# Tuning a nanobody against the archaeal UPF0235 protein GX369_00725

The target is UPF0235 protein GX369_00725, from Archaea.

Target sequence: MALSTVLRTVQGGTEIDIMVTPNAKEPSIGEVDEWRHRLAIKVRAVPSEGRANREVCKLLQDILGQKVEILRGALDRHKTIMVPLEEDEVREKLEEALAQRR

Starting nanobody, numbered sequentially along the chain: DVQLVESGGGLVQPGGSLRLSCAASGRTSSLSAMGWFRQAPGKEREFIGAIGGLFGTTYYALSEYGRFTISRDNSKNTLYLQMNSLRPEDTAVYYCAASEVFAVGAAEFYDYWGQGTLVTVSS

Here is the predicted structure of the unmutated complex.
């Protein structure tokens, strides 16, 4: 439900709109910010650094079982991630990850 | 299990152009990004730019904006660096790098490295 606002089907896969939260103890998936339509991703590093980008991509690759890329916002806390999976599959895997964190 | 081999380095006059190539072999399907770095004598290794393995999005260090272009030929597993308007301060060993997790920027995020190719810009 909430995840549908952060996912977008495009040619070749699915875009995921995220918001990076710094200074976490460990990288983790957070909740959907329904006002901003972004999925919160917690990382240890500052969002404008390459370290934050690697933490985001590693976390999402582990969750989705597929390589991901940052399409937009590499130097911004608001990023768009691209993955070559159908939107329903992405949603299911993200829902599973969110459920495991409860 | 991934090998990277750079080529195309050499001596070029100021203002000239040079295209570097990086041939990738082995388990190249595991790669999420490839990029170029350089290291001038007495300086730290410097990020030039990178390209995503799936969608081909390019990312450049701000200091190299406009003079260098990264491209990839997926049919040959080859990464290119086109360098234009070369200056003596561009003299360095140029390295190709690749990572299994998508990466932009710092060298510590890249899993595989080539041996480097020397570019000398001089009269």
């Amino acid at each position: 439900m909430a995840l549908s606002t952060v996912l977008r089907t495009v040619q070749g896969g699915t875009e995921i709109d995220i918001m990076v939260t710094p200074n976490a103890k460990e990288p983790s998936i957070g909740e959907v910010d329904e006002w901003r339509h972004r999925l919160a991703i917690k990382v240890r590093a500052v969002p404008s650094e390459g370290r934050a980008n690697r933490e985001v991509c590693k976390l999402l690759q582990d969750i989705l079982g597929q390589k991901v890329e940052i399409l937009r916002g590499a130097l911004d806390r608001h990023k768009t991630i691209m993955v070559p999976l159908e939107e329903d599959e992405v949603r299911e895997k993200l829902e599973e990850a969110l459920a495991q964190r409860r | 299990d991934v090998q990277l081999v750079e080529s195309g380095g050499g001596l070029v006059q100021p203002g000239g152009s040079l295209r570097l190539s990086c041939a990738a072999s082995g388990r190249t399907s595991s790669l999420s990004a490839m990029g170029w770095f350089r290291q001038a004598p007495g300086k730290e290794r410097e990020f030039i730019g990178a390209i995503g393995g799936l969608f081909g999005t390019t990312y450049y260090a701000l200091s190299e904006y406009g003079r260098f272009t990264i491209s990839r030929d997926n049919s040959k597993n080859t990464l290119y660096l086109q360098m234009n308007s070369l200056r003596p301060e561009d003299t360095a060993v140029y390295y190709c790098a690749a990572s299994e997790v998508f990466a932009v920027g710092a060298a510590e995020f890249y899993d595989y490295w080539g041996q480097g190719t020397l570019v000398t810009v001089s009269s």

All structures and binding effects described here are computed rather than measured.

## 1. S30E+T57R

S30E+T57R is a predicted impairment to binding. In the starting nanobody, Ser30 in CDR1 grazes the target's Lys67, and Thr57 in CDR2 grazes its Glu69 and Leu71. Both new charges look complementary on paper, yet the variant cannot be placed reliably on the target. Such light contacts do not explain the loss, and the starting design remains the incumbent.

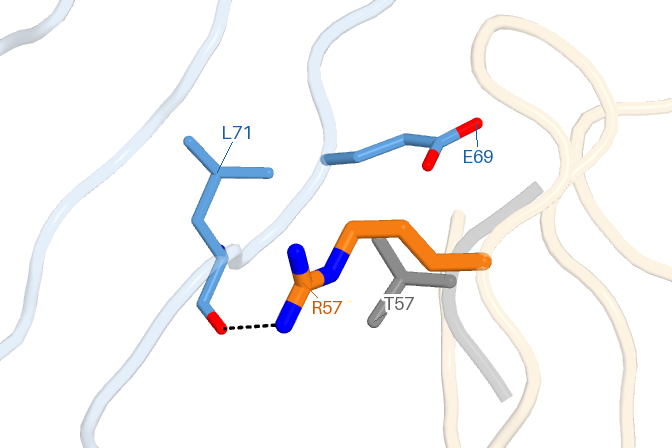
T57R beside target Glu69 and Leu71, with the old side chain in gray, the new one in orange and target residues in blue. Here and below, any dashes link polar atoms that lie close in one sampled model; some don't hold up in repeat predictions, and the text doesn't count them.

## 2. L31R+Y59F

The change is L31R+Y59F, and the computed verdict is strongly destabilizing for binding. The incumbent's Leu31 in CDR1 makes a backbone hydrogen bond with target Lys67, while its Tyr59 in CDR2 hydrogen-bonds to the backbone of target Ile70. Phenylalanine lacks the hydroxyl for that bond, and arginine brings positive charge near a lysine. Either could hurt, but the variant has no dependable bound structure to inspect. Neither replacement is kept.

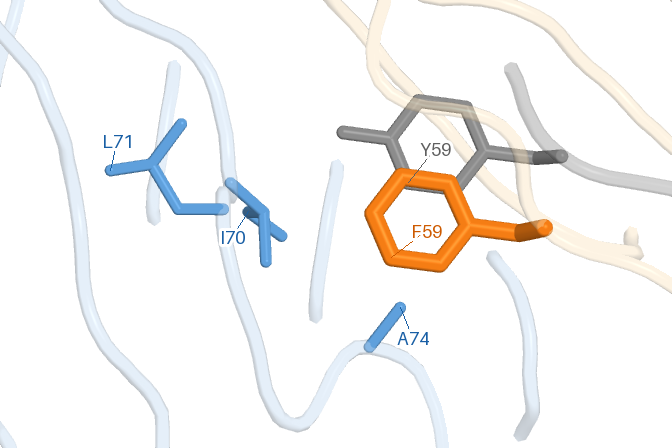
Y59F with target Ile70, Leu71 and Ala74.

## 3. L54N

The L54N replacement reduces predicted affinity for the target. Leu54 in CDR2 rests against target Lys67, Glu69 and Pro84 and makes a backbone hydrogen bond with Glu69. With asparagine, the binding mode becomes uncertain. The two side chains are similar in size, so the likely loss is hydrophobic contact with the proline ring and the carbon stems of the charged residues. Leucine stays.

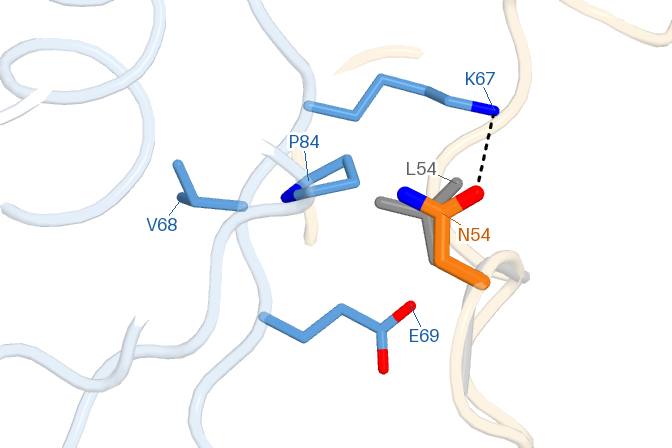
L54N among target Lys67, Val68, Glu69 and Pro84.

## 4. G56N

For G56N, the model expects binding to hold. Gly56 in CDR2 only brushes target Glu69, and asparagine does the same. There seems to be room for a side chain here but little for it to engage, so the incumbent keeps glycine.

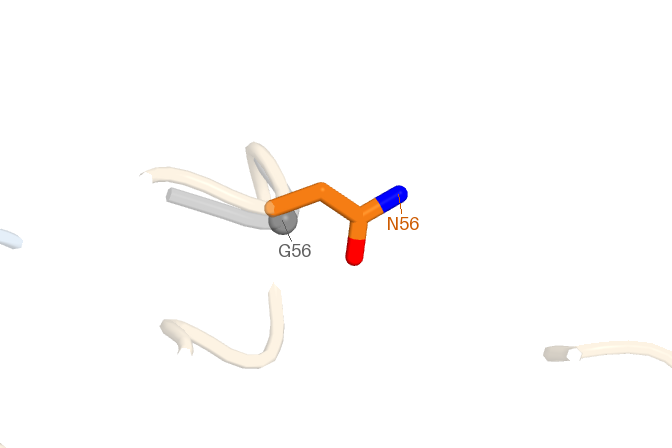
G56N, with no target residue near enough to be drawn.

## 5. L54K+F102R

Following L54K+F102R, the modelled complex is much less stable. Phe102 in CDR3 lies against target Cys57, Glu69 and Ile70, and the nanobody's Leu54 covers the patch around target Pro84. Making both positively charged leaves no convincing bound arrangement. Nearby target Glu69 apparently cannot repay the lost hydrophobic packing, although the two effects cannot be separated. The incumbent stands.

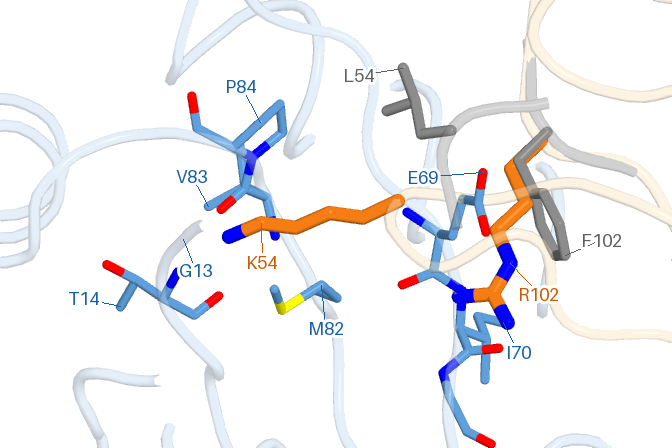
L54K+F102R laid onto the incumbent's pose, with target residues including Glu69, Ile70, Leu71, Met82 and Pro84.

## 6. S30F

S30F is a probable wash in predicted binding. Ser30 in CDR1 makes only glancing contact with target Lys67, and the much larger phenylalanine adds nothing to it. That suggests a position on the rim of the interface, where extra hydrophobic surface goes unused. The replacement is not carried forward.

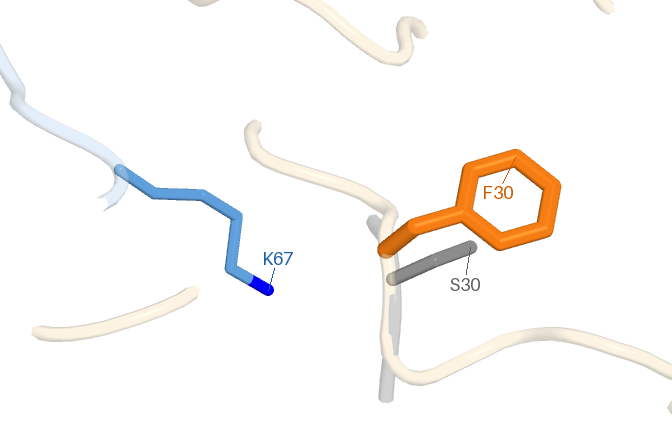
S30F next to target Lys67.

## 7. L31W

With L31W, the computed verdict is neutral for binding. The backbone hydrogen bond between nanobody Leu31 and target Lys67 disappears, and tryptophan merely skims that lysine. However, the neighboring Ser30 in CDR1 picks up a backbone hydrogen bond to the same residue, which plausibly compensates. The incumbent retains Leu31.

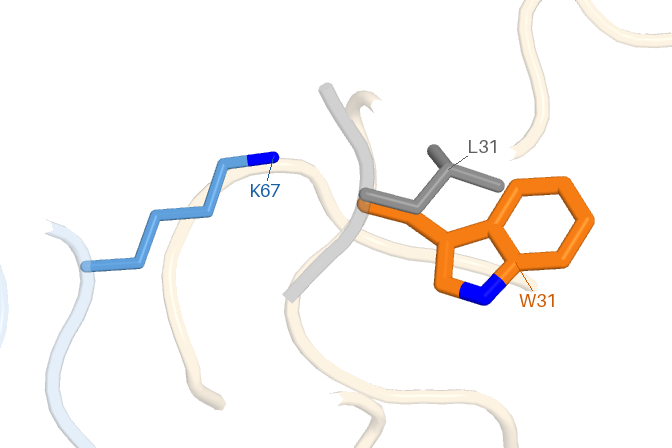
L31W next to target Lys67.

## 8. Y59I+F102E

The Y59I+F102E pair lowers predicted affinity. Isoleucine cannot reproduce the hydrogen bond from nanobody Tyr59 to the backbone of target Ile70. Glutamate removes the CDR3 ring that covers target Cys57 and Ile70, and it puts negative charge near target Glu69. Either could account for the loss, and the variant's placement is unresolved. Both aromatic residues stay.

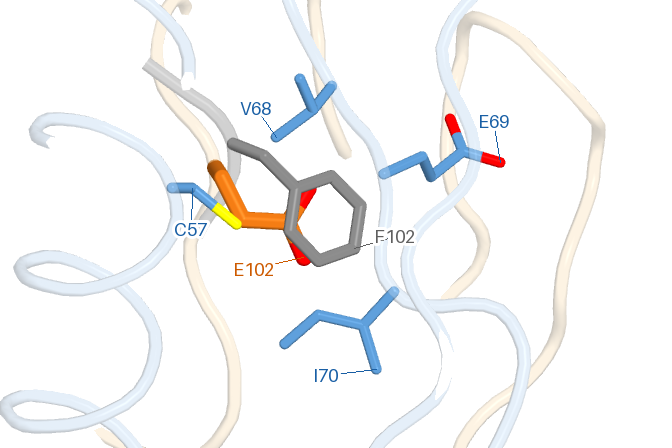
F102E with target Cys57, Val68, Glu69 and Ile70.

## 9. F55N+F109D

For F55N+F109D, the model expects binding to fall sharply. Phe55 in CDR2 sits against target Glu69, Met82 and Pro84, with a backbone hydrogen bond to Glu69. Phe109 in CDR3 lies along target Gly50, Arg51 and Arg54, with a backbone hydrogen bond to Arg54. With both rings exchanged for small polar groups, no trustworthy complex emerges. This design alone cannot show which site matters, and it is dropped.

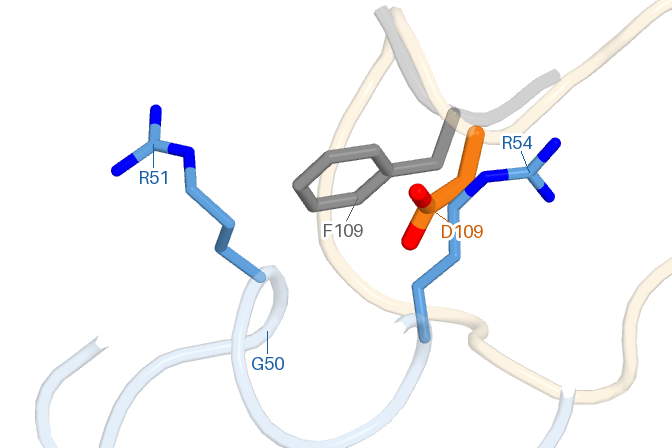
F109D laid onto the incumbent's pose, near target Gly50, Arg51 and Arg54.

## 10. L31Q+G52Y

Following L31Q+G52Y, the complex is predicted to be far less stable. Glutamine could in principle keep the backbone hydrogen bond between nanobody Leu31 and target Lys67. Gly52 in CDR2 lies just within reach of target Glu69, and tyrosine there adds considerable bulk. Crowding is a reasonable suspicion, but the bound geometry is uncertain and both positions change together. The incumbent is unchanged.

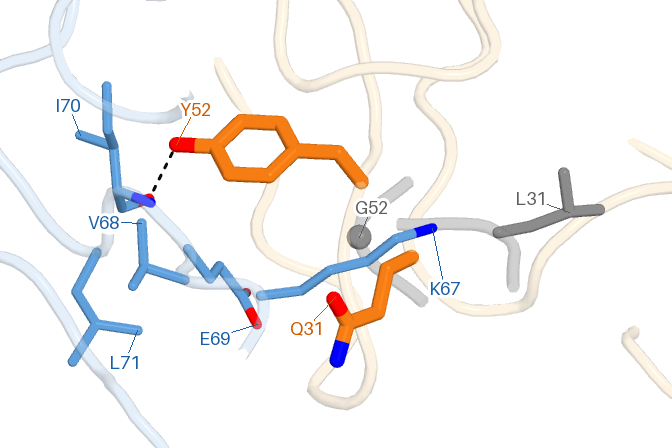
L31Q+G52Y along target residues Lys67 through Leu71.

## 11. S32G

S32G probably impairs binding, according to the prediction. Ser32 in CDR1 has only faint contact with target Gln61, Lys67 and Glu69, yet the glycine variant has no well-defined position on the target. The contacts offer little explanation, though glycine may make the loop too flexible. Serine is retained.

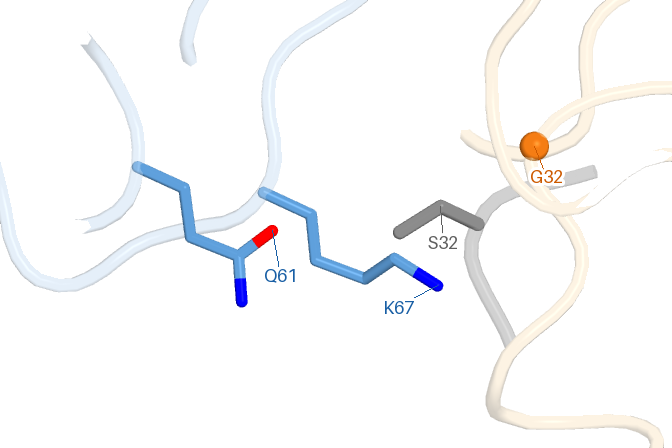
S32G near target Gln61 and Lys67.

## 12. G53L

The change is G53L, and the computed verdict is stabilizing for binding. Gly53 in CDR2 makes a backbone hydrogen bond with target Glu69, and leucine keeps it without adding a contact. The gain may instead come from restricting the backbone, so that the loop more readily holds its bound shape. This design becomes the incumbent.

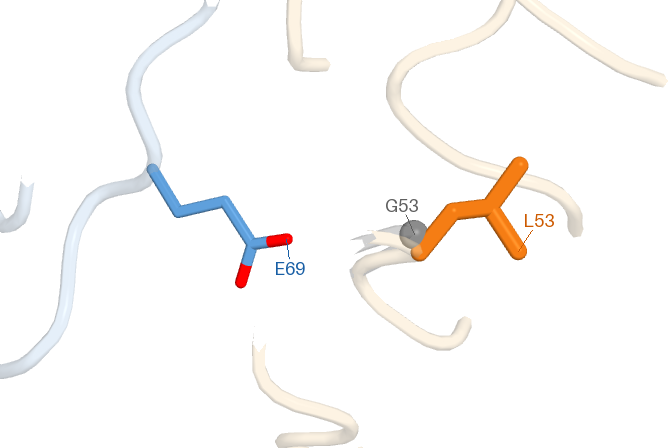
G53L beside target Glu69.

## 13. G52Y

The G52Y replacement greatly reduces predicted affinity. Where the nanobody's Gly52 lightly meets target Glu69, tyrosine leaves the complex without a reliable arrangement. Unlike design 10, this isolates the replacement and shows that it suffices for a large loss. CDR2 probably needs either the small size or the backbone freedom of glycine here. The G53L incumbent stands.

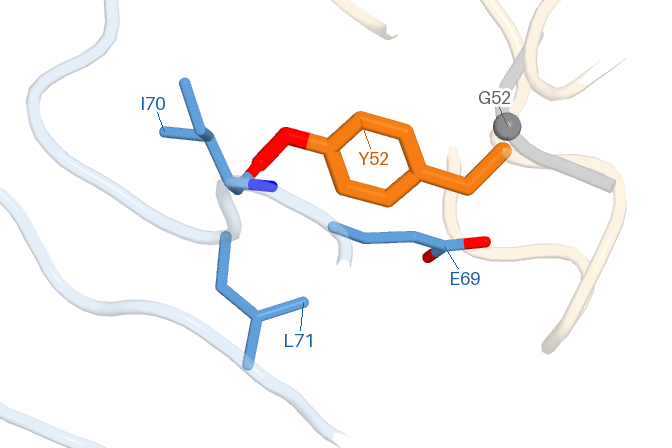
G52Y with target Glu69, Ile70 and Leu71.

## 14. F109D

For F109D, the model expects binding to rise. Aspartate gives up the CDR3 ring's packing with target Gly50 and Arg51 but keeps both the packing and the backbone hydrogen bond with Arg54. Meanwhile, nanobody Ala106 settles against target Gly50. A negative charge plausibly suits the nearby arginines, although the aspartate forms no salt bridge.

This points toward F55N as the trouble in design 9, with the caveat that F55N is not tested alone and that design lacks G53L. The incumbent is now G53L+F109D.

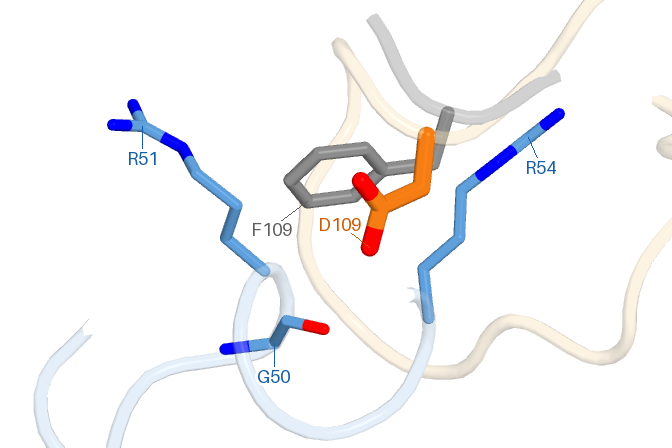
F109D near target Gly50, Arg51 and Arg54.

## 15. S30D+V101I

Following S30D+V101I, the modelled complex is more stable. Ile101 in CDR3 leans on the same helical target residues as valine does, namely Arg54, Cys57 and Lys58, and its extra carbon may fill the space better. Asp30 in CDR1 still only grazes target Lys67, though it could add some electrostatic attraction. Neither can be credited separately, and both join the incumbent.

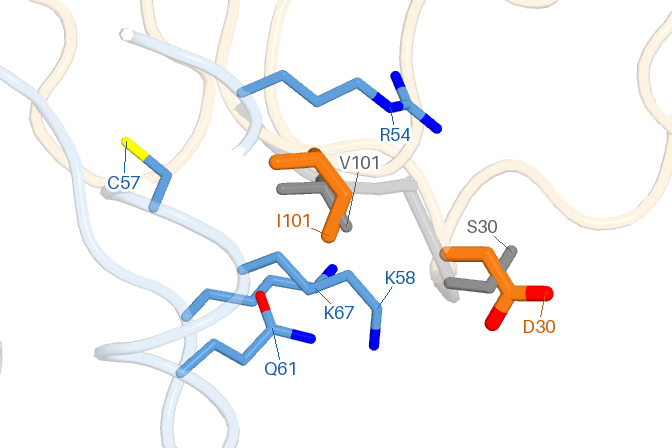
S30D+V101I with target Arg54, Cys57, Lys58, Gln61 and Lys67.

## 16. G52T

G52T is predicted to impair binding severely. Threonine presses against target Glu69 and hydrogen-bonds to it, where glycine hardly makes contact. Nanobody Asp30 also gains a backbone hydrogen bond to target Lys67, and nanobody Phe102 reaches target Asn53. However, Leu53 in CDR2 loses its backbone hydrogen bond to Glu69.

Together with the tyrosine result, this suggests that a side chain at position 52 disturbs how CDR2 meets the target strand, at a cost the added contacts cannot cover. The incumbent keeps Gly52.

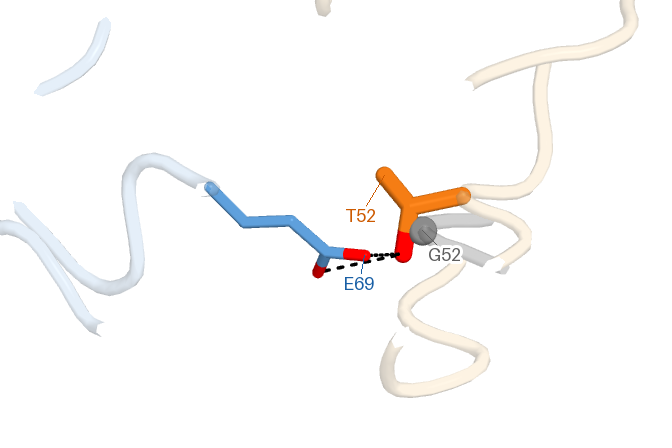
G52T beside target Glu69.

## 17. L54I+A106I

With L54I+A106I, the computed verdict is stabilizing for binding. Ile54 in CDR2 preserves the packing with target Lys67 and Glu69 and the backbone hydrogen bond to Glu69, but no longer rests on Pro84. In CDR3, Ala106 sits against target Gly50, whereas Ile106 only skims Glu49, Gly50 and Arg51. These lighter contacts do not explain the gain, though beta-branched side chains might stiffen either loop. Both replacements are kept.

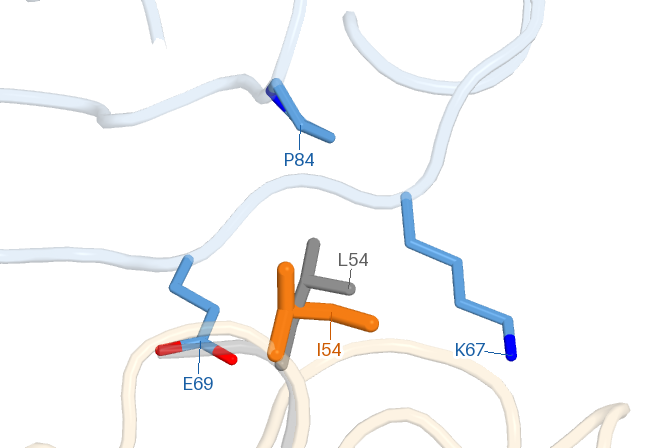
L54I with target Lys67, Glu69 and Pro84.

## The best design and what the target wants

The best design is S30D+G53L+L54I+V101I+A106I+F109D. Its predicted binding is far better than the starting nanobody's, and its interface is modelled with confidence.

Final sequence: DVQLVESGGGLVQPGGSLRLSCAASGRTSDLSAMGWFRQAPGKEREFIGAIGLIFGTTYYALSEYGRFTISRDNSKNTLYLQMNSLRPEDTAVYYCAASEIFAVGIAEDYDYWGQGTLVTVSS

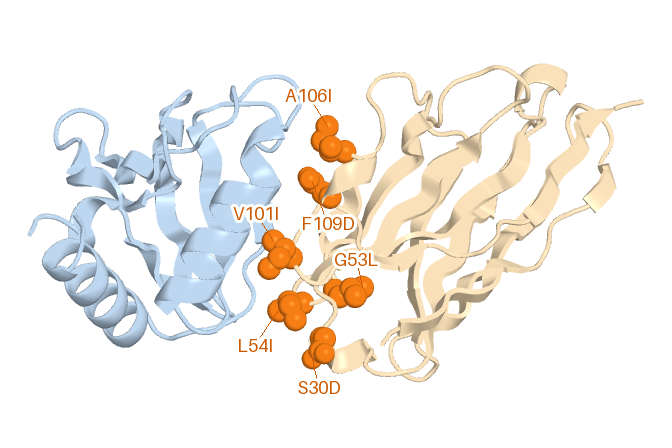
The whole final complex, with the target in pale blue, the nanobody in pale orange and side chains that differ from the start as orange spheres.

The predictions favor a binder that preserves its backbone hydrogen bonds around the target's Lys67 and Glu69. Nanobody Ser29 and Leu31 bond to the lysine, while Leu53, Ile54 and Phe55 bond to the glutamate. Glycine is preferred at binder position 52, but leucine does better next door at 53.

Hydrophobic side chains appear to carry the packing. The favored nanobody has an aliphatic residue at 54, Phe55 against target Met82, Val83 and Pro84, Ile101 against the target helix, and Phe102 over target Cys57 and Ile70. Its Tyr59 offers a hydroxyl to the Ile70 backbone. The evidence for positions 55, 59, 101 and 102 comes only from paired replacements.

Near target Arg54, the predictions favor acidic residues. Nanobody Asp109 lies against it, and Asp111 forms a salt bridge with it in the final complex, where the starting bridge from nanobody Glu108 to target Arg51 is absent.

Extra bulk at binder positions 30, 31 and 56 brings no predicted benefit. The predictions argue against adding a side chain at 52, putting glycine at 32 or making 54 polar, and, less certainly, against removing the Tyr59 hydroxyl or trading the rings at 55 and 102 for polar or charged groups.